The target is ureidoglycolate hydrolase from Enterococcus avium.

Target sequence: MALKLISVKRNISLLGLTRRKGMDVNTQKITTENFSDYGFVTSISQPDGYYLEGEYHKFFRDPVRMITQSGSLGLSSLVVRKNEGLKIKAMEYHDETDELQLPLDADVLLAVAPANGGEIIEAEVEVFQVLKGTLIILKEGTWHDVMYPISEELVHVLIGLPERTYKKDIVVKKLAEEIQIIL

Starting binder sequence: GIEEMMEMLIELMEVMLRMYMEVSYEYQTGTGGFTPRQKRRMMELLRRSILATLDIVDELEAML

The predicted pose of the binder on its target:
């Protein structure tokens, strides 16, 4: 008994198992399959699939959809600086709308988590690598952070939300422990 | 008795530690049949369970 307890305590220490709740999170390349719990993903800059063709254009129709309870959509520019520490400190969600996000000029990291009835389970946070020109539709209720540029100092992100969502339909939670992103 | 309970809990921790190490390896290498999110959730639950079980063992030890 005593030798087994010593061995168990040694292994706990060697594995770095601590009372802290936060865990490191590895990144993943985004796909339709691995993102399906959170929403839709499609490349706007490198489109594929069905299209209608004219003399000077191809129209790749309706690869994704956005659902909102509002009759109008505000379009905004979000400017995000590089996250030097690669830390996730807080997340937010919108309860009455999907959210459109499109990184225009840099590849980004997008942190998300399942809705879980307005609770965030920190061990379920995932971080996706998203190429510039890839359109994301976040399903309503999905926890998310902003899109941080991976390599560049800044990124410009097109955001589509009903007007004043940032004031009327937002829940923000600070994480109990910061999550470290591992590239 | 107290010592018998402690022995069972120590053996439980040994099992949970083996499971943690296996899931951790699969998470770092991208192998196995679980998704990365499932692996992280399993590791978190195992970590919490191991530490909670250790707390119980420490309290039982203090009763001896």
């Amino acid at each position: 008994m005593a030798l087994k307890l010593i061995s168990v305590k040694r292994n706990i220490s060697l594995l770095g198992l601590t009372r802290r709740k936060g865990m490191d999170v590895n990144t993943q390349k985004i796909t339709t399959e691995n993102f399906s719990d959170y929403g839709f993903v499609t490349s706007i800059s490198q489109p594929d699939g069905y299209y209608l063709e004219g003399e000077y254009h191809k129209f790749f129709r309706d690869p994704v959809r956005m659902i909102t309870q509002s009759g109008s959509l505000g379009l905004s520019s979000l400017v995000v600086r590089k996250n030097e520490g690669l830390k996730i400190k807080a997340m937010e969600y919108h309860d009455e709308t999907d959210e459109l996000q499109l990184p225009l000029d840099a590849d980004v990291l997008l942190a998300v988590a399942p809705a879980n009835g307005g609770e965030i389970i920190e061990a379920e946070v995932e971080v996706f690598q998203v190429l510039k020109g890839t359109l994301i539709i976040l399903k309503e209720g999905t926890w998310h952070d902003v899109m941080y540029p991976i390599s560049e100092e800044l990124v410009h992100v097109l955001i589509g939300l009903p007007e004043r969502t940032y004031k009327k339909d937002i829940v923000v939670k600070k994480l109990a422990e910061e999550i470290q992103i591992i590239l | 008795g107290i010592e018998e309970m402690m022995e069972m809990l120590i053996e439980l921790m040994e099992v949970m530690l083996r499971m943690y190490m296996e899931v951790s390896y699969e998470y770092q290498t991208g192998t196995g049949g679980f998704t990365p999110r499932q692996k992280r959730r399993m590791m978190e639950l195992l970590r919490r369970s191991i530490l909670a079980t250790l707390d119980i063992v420490d309290e039982l030890e203090a009763m001896l």

All structures and effects on binding described here are computed estimates, and none has been tested by experiment.

## Step 1: Positions 7 and 58

Are Glu7Tyr and Asp58Ala likely to strengthen binding?

Prediction: No, they are probably neutral. On the binder's first helix, Tyr7 rests against target Met1, which glutamate only grazed. On the second, Ala58 gives up a salt bridge to target Lys9. The effects may cancel, or both may be small. The starting design remains the incumbent.

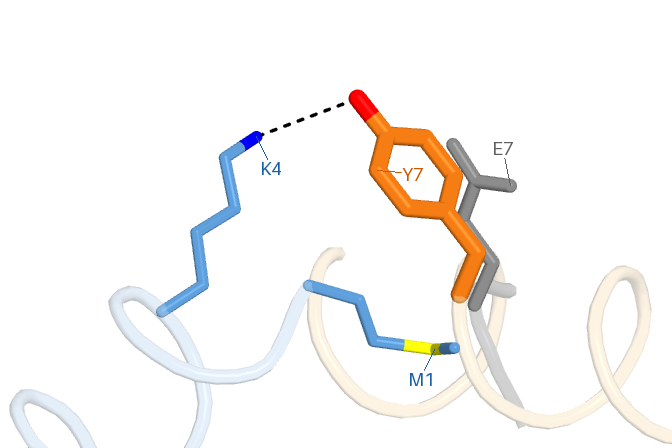
Glu7Tyr near target Met1 and Lys4, with the old side chain gray, the new one orange and target residues blue. Here and below, any dashes link polar atoms that lie close in one sampled model; some don't hold up in repeat predictions, and the text doesn't count them.

## Step 2: Positions 7 and 45

Would Glu7Met and Leu45Glu make the binder better?

Prediction: Probably, yes, and both are kept. The flexible, nonpolar Met7 lies against target Met1 and Lys4, while the salt bridge to that lysine passes from binder Glu11 to Glu14. Position 45 makes no lasting target contact either way. The new packing may help, but neither change can be credited alone.

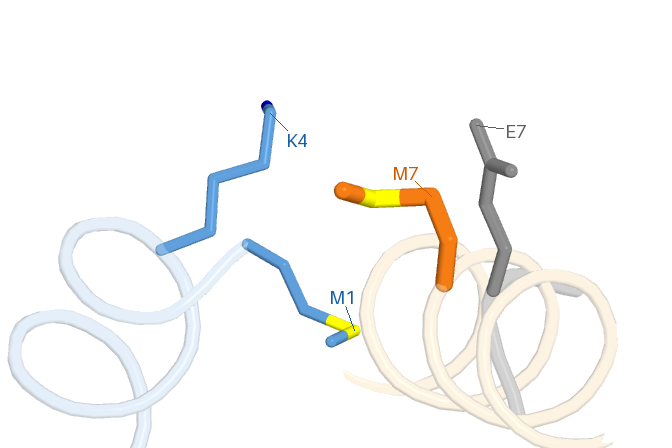
Glu7Met beside target Met1 and Lys4.

## Step 3: Position 44

Should the Glu44Val variant be considered a downgrade from the incumbent?

Prediction: No, it is an upgrade and is carried forward. Both side chains reach from the second helix to target Met23 and Ala123, but valine plausibly suits these nonpolar neighbors better than a charged carboxylate. Nearby, binder Arg40 and Arg47 gain hydrogen bonds to the target backbone, although Arg37 loses its salt bridge to target Glu126.

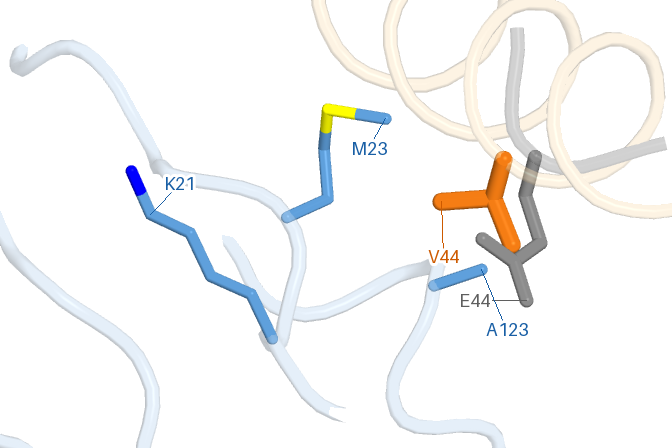
Glu44Val with target Lys21, Met23 and Ala123.

## Step 4: Positions 37 and 41

In which direction do Arg37Ala and Arg41Lys shift affinity?

Prediction: Sharply downward, so both are dropped. The variant has no reliably modeled placement on the target. In the incumbent, Arg37 pairs with target Asp37 and hydrogen-bonds to Tyr38, while binder Arg41 pairs with target Glu124. Lysine preserves a positive charge and alanine does not, making Arg37Ala the likelier cause.

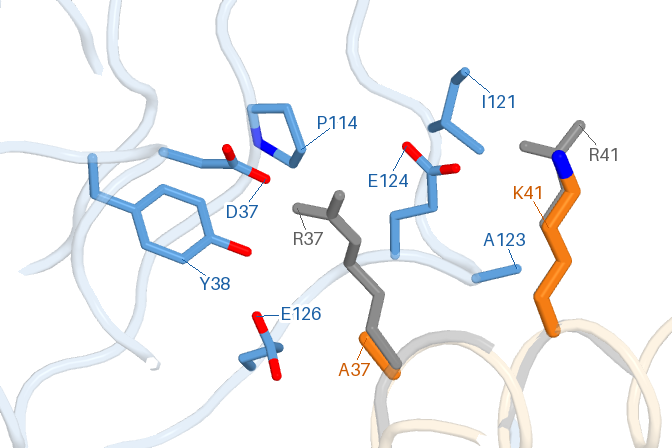
Arg37Ala and Arg41Lys, laid onto the earlier pose, near target Asp37, Tyr38, Glu124 and Glu126.

## Step 5: Positions 17 and 28

Would a variant with Leu17Ala and Gln28Lys outcompete the incumbent?

Prediction: No, it would plausibly lose by a wide margin. Binder Leu17 packs against Val8 and Asn11 on a target helix, whereas the short alanine merely brushes target Leu15. Position 28 only skims target Asn26 before and after, so lost hydrophobic packing is the more natural explanation.

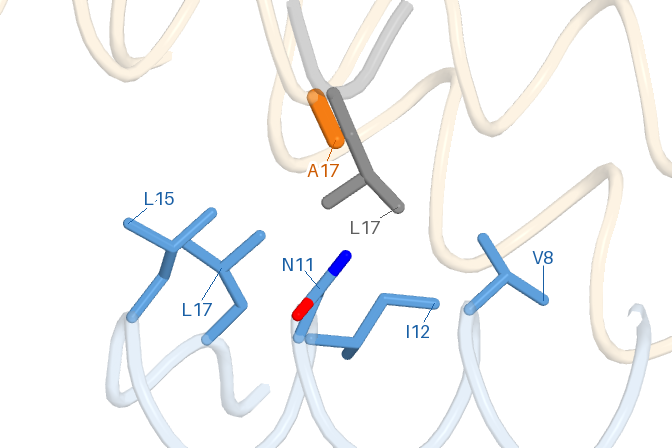
Leu17Ala facing target Val8, Asn11, Ile12 and Leu15.

## Step 6: Positions 11, 41 and 47

What binding outcome is expected from Glu11Gln, Arg41Ala and Arg47Asn?

Prediction: Likely impaired relative to the incumbent. Ala41 forfeits the salt bridge to target Glu124. Asn47 still touches target Leu17, but loses Met23 and hydrogen-bonds to the backbone of Thr18 instead of Lys21. Binder position 11 had little contact to lose, so shortening the arginines probably accounts for the decline.

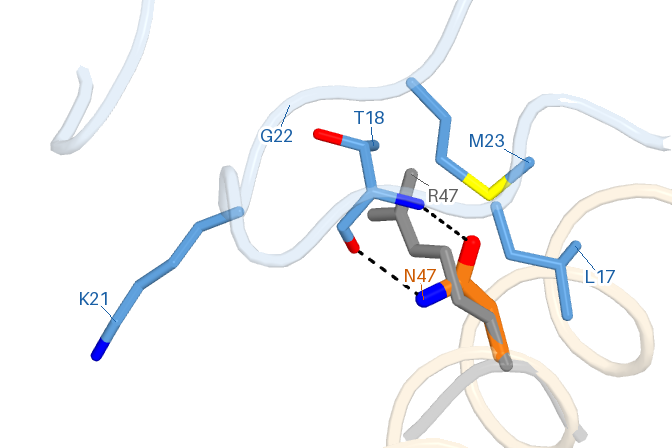
Arg47Asn among target Leu17, Thr18, Lys21 and Met23.

## Step 7: Position 10

Is Ile10Phe likely to strengthen binding?

Prediction: No, it probably weakens it greatly. Phenylalanine touches the same target residues as isoleucine: Met1, Lys4 and Leu5. Elsewhere, however, binder Glu14 loses its salt bridge to target Lys4, and binder Val57 leaves target Leu5. The rigid ring may be too bulky here, disturbing the fit of both binder helices.

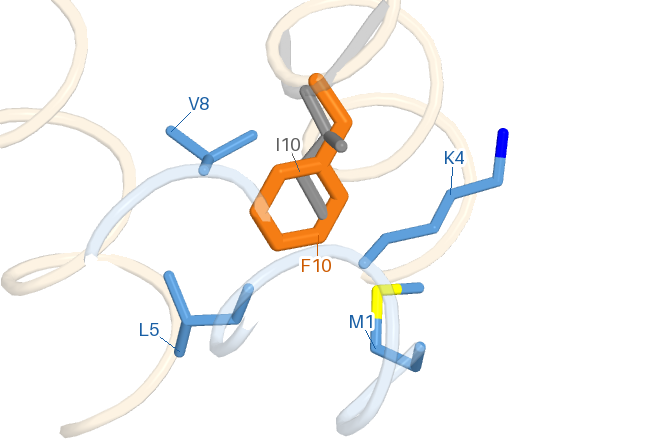
Ile10Phe against target Met1, Lys4, Leu5 and Val8.

## Step 8: Position 3

Would Glu3Arg make the binder better?

Prediction: Probably not; it looks unchanged, and Glu3 stays. Near the start of the first helix, either side chain leans on target Met1. With no salt bridge made or broken, charge seems to matter little here.

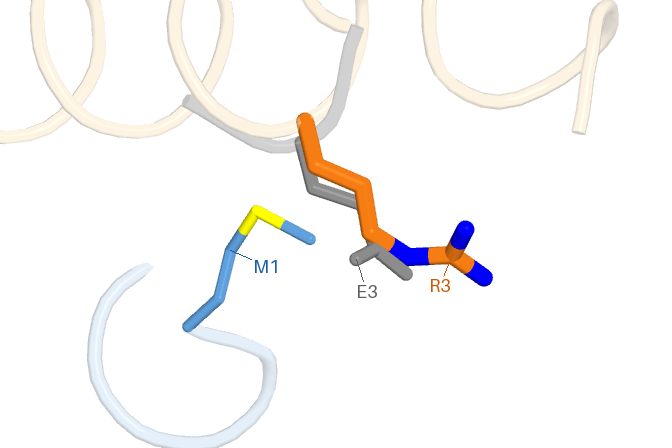
Glu3Arg next to target Met1.

## Step 9: Positions 11 and 37

Is a variant with Glu11Lys and Arg37Ala a downgrade from the incumbent?

Prediction: Yes, a severe one. Again, no dependable binding pose emerges. Binder Glu11 only grazed target Lys4, though a lysine there could repel it. Arg37Ala removes the side chain that engages target Asp37 and Tyr38, and its presence in step 4 as well strengthens the suspicion that this arginine is an anchor.

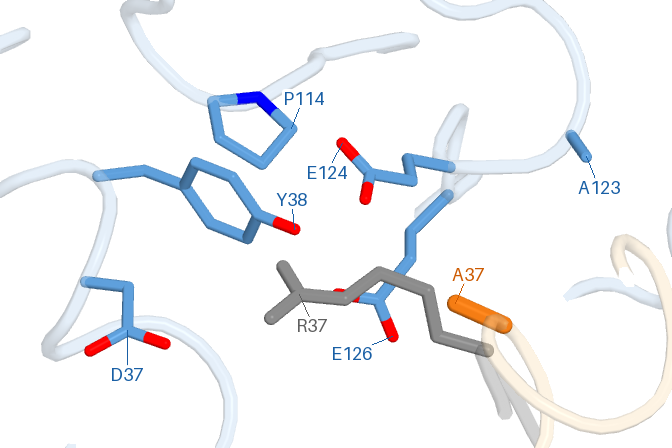
Arg37Ala near target Asp37, Tyr38, Glu124 and Glu126.

## Step 10: Positions 44 and 61

Which way do Val44Gln and Glu61Val move affinity?

Prediction: Downward; affinity likely drops and the incumbent stands. Gln44 still meets target Met23 and Ala123, but brings a polar amide to that nonpolar patch. Position 61, near the binder's end, makes only glancing contact in either form. The result fits a preference for valine at 44 without isolating it.

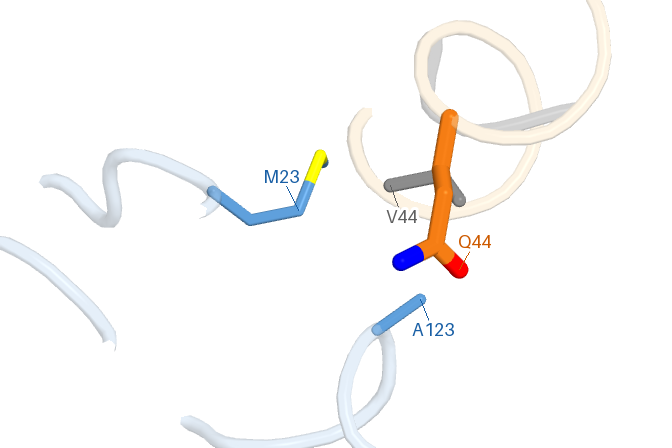
Val44Gln beside target Met23 and Ala123.

## Step 11: Positions 27 and 43

Would a binder carrying Tyr27Gln and Met43Lys outcompete the incumbent?

Prediction: No, it would plausibly lose badly. Binder Tyr27 packs against target Asn26 and hydrogen-bonds to its backbone, while binder Met43 rests on target Met23. Neither replacement holds a steady contact, and binder Pro36 also leaves target Gln28. Losing either the aromatic ring or the nonpolar methionine could loosen the grip on this target loop.

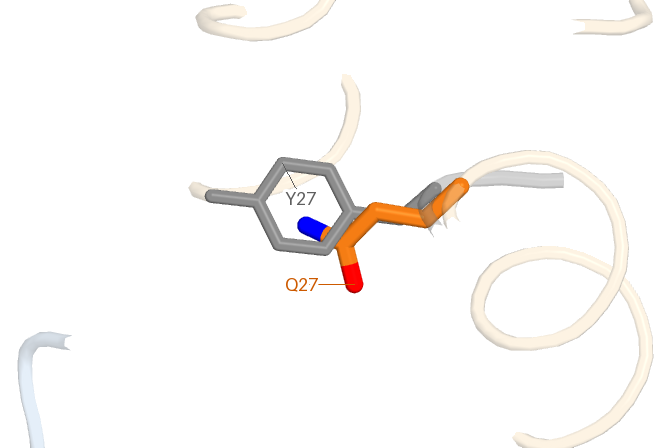
Tyr27Gln, with the old binder laid onto the new pose and no target residue near enough to draw.

## Step 12: Positions 28, 38 and 58

How should Gln28Arg, Gln38Glu and Asp58Glu affect binding?

Prediction: It likely improves, and this variant becomes the incumbent. The longer Glu58 keeps the salt bridge to target Lys9 and adds packing against it. Binder Arg28 only skims target Asn26, and Glu38 has no steady partner. Meanwhile, binder Arg37 gains salt bridges to target Glu124 and Glu126 while losing its hydrogen bond to Tyr38. The credit belongs to the combination.

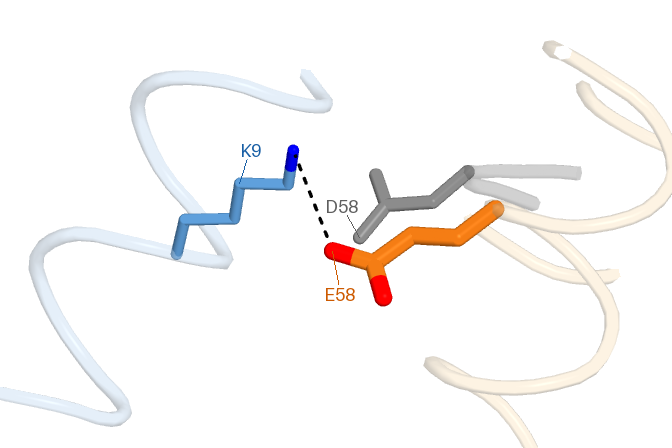
Asp58Glu with target Lys9.

## Step 13: Position 7

Is Met7Glu likely to strengthen binding?

Prediction: No, it is probably neutral, so Met7 stays. Restoring glutamate gives up the packing on target Met1 and Lys4, while binder Glu11 takes the Lys4 salt bridge back from Glu14. Methionine therefore looks dispensable in this background, a caution against crediting it for step 2.

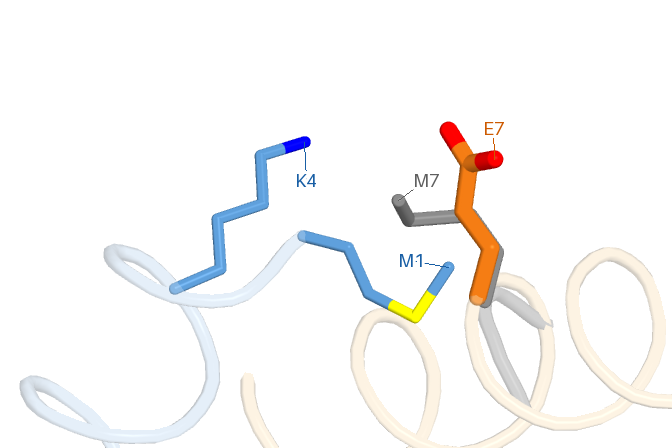
Met7Glu near target Met1 and Lys4.

## Step 14: Position 20

Would Tyr20Val make the binder better?

Prediction: Probably not; it looks far worse. From the first helix, Tyr20 spans target Leu15, Leu17 and Met23, and with valine the binder finds no convincing pose. Valine is hydrophobic but presumably too short to cover this patch. As a lone change, it gives direct evidence that the position matters.

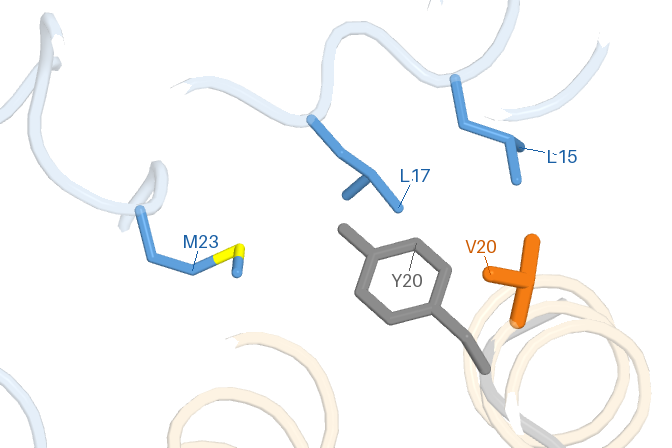
Tyr20Val, laid onto the earlier pose, with target Leu15, Leu17 and Met23.

## Step 15: Positions 12, 13 and 44

Do Leu12Met, Met13Leu and Val44Glu amount to a downgrade?

Prediction: Yes, a large one. Binder position 12 stays off the target, and Leu13 keeps methionine's contact with target Val8. Glu44 retains target Met23 and Ala123 but loses Glu122, whose negative charge may repel it. Binder Tyr20 also slips off target Leu15 and Met23. Given step 3, Val44Glu is the leading suspect.

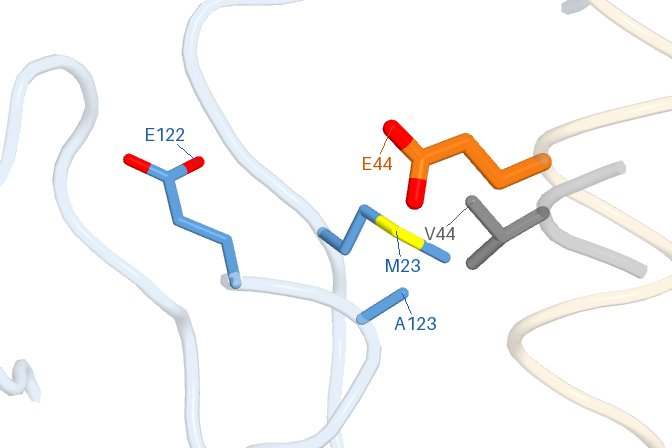
Val44Glu among target Met23, Glu122 and Ala123.

## Step 16: Positions 7 and 51

In which direction do Met7Phe and Leu51Glu push affinity?

Prediction: Steeply downward. Binder Leu51 sits against target Leu17, Thr18 and Arg19, whereas glutamate hardly reaches this loop, and binder Asp55 loses its salt bridge to Arg19. Phe7 only brushes target Met1 and Lys4. Since position 7 has tolerated other residues, putting a charge at 51 is the likelier problem.

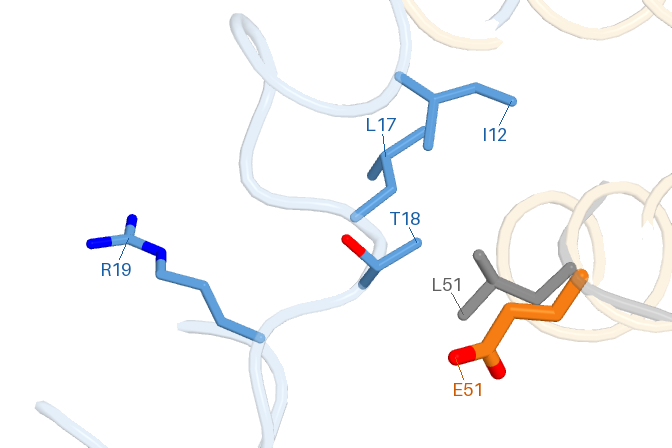
Leu51Glu facing target Ile12, Leu17, Thr18 and Arg19.

## Step 17: Positions 14 and 47

Would a variant with Glu14Tyr and Arg47Val outcompete the incumbent?

Prediction: No, it would plausibly fall far behind. Tyr14 trades the salt bridge to target Lys4 for hydrogen bonds and packing along the same target helix. Val47 touches only target Gly22, abandoning arginine's packing on Leu17 and Met23, backbone hydrogen bond to Lys21 and salt bridge to Glu122. Binder Leu17 also loses its packing, so either change could contribute.

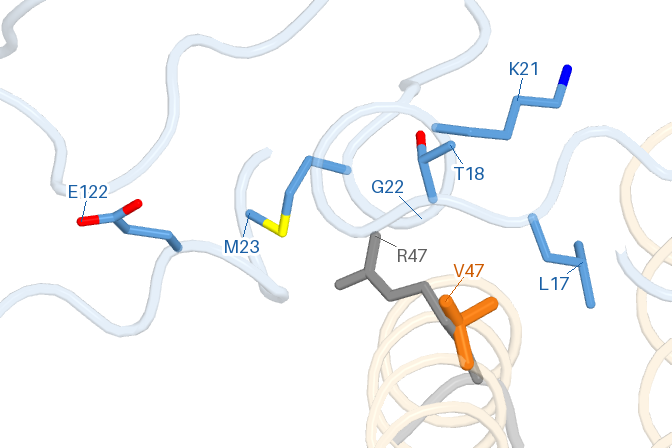
Arg47Val with target Leu17, Lys21, Gly22, Met23 and Glu122.

## Step 18: Positions 1 and 44

What is the expected binding outcome of Gly1Ser and Val44Glu?

Prediction: Likely much impaired relative to the incumbent. The binder's first residue has no lasting target contact in either form. Glu44 keeps only target Ala123, and binder Tyr20 again comes away from target Met23. Together with steps 3 and 15, this suggests that an acid fits poorly at 44.

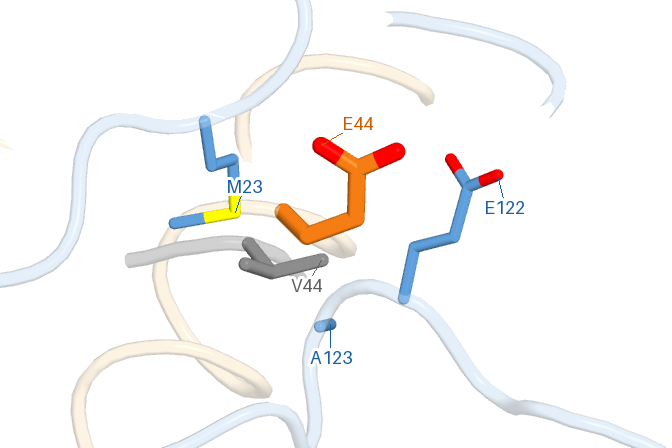
Val44Glu alongside target Met23, Glu122 and Ala123.

## The final design

The best design comes from step 12 and carries Glu7Met, Gln28Arg, Gln38Glu, Glu44Val, Leu45Glu and Asp58Glu. It is predicted to bind far better than the start, with a confidently modeled interface.

Final binder sequence: GIEEMMMMLIELMEVMLRMYMEVSYEYRTGTGGFTPREKRRMMVELRRSILATLDIVEELEAML

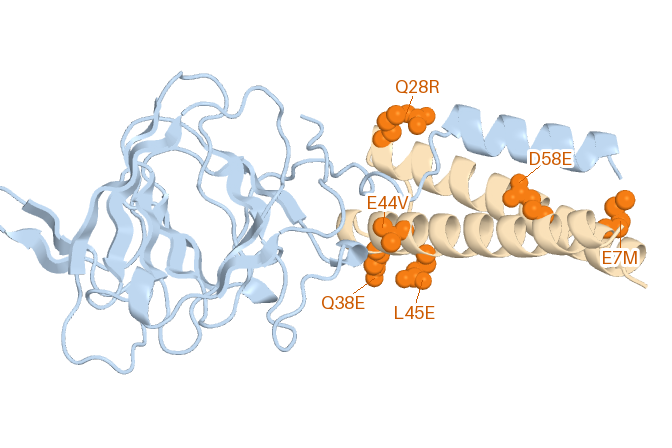
The final complex, with the target pale blue, the binder pale orange and side chains that differ from the start as orange spheres.

## What this target wants

The predictions favor well-fitted hydrophobic side chains along both binder helices. Single changes give the clearest evidence: isoleucine over phenylalanine at 10, against target Met1, Lys4 and Leu5; tyrosine over valine at 20, across target Leu15, Leu17 and Met23; and valine over glutamate at 44, against target Met23 and Ala123. Combined changes also support keeping binder Leu17, Tyr27, Met43 and Leu51.

The models also favor long, positive side chains toward the target's acids and exposed loop backbone. Binder Arg37 meets target Asp37, Glu124 and Glu126, Arg41 meets Glu124, and Arg47 meets Glu122. Binder Arg40, never varied, hydrogen-bonds to the target backbone. In return, binder Glu14, Asp55 and Glu58 pair with target Lys4, Arg19 and Lys9, though the last pairing may be optional.

Binder positions 3 and 7 look forgiving. The predictions argue against extra bulk at 10, small residues at 17 or 20, polar or charged replacements at 43, 44 and 51, and short side chains in place of the interface arginines, especially Arg37.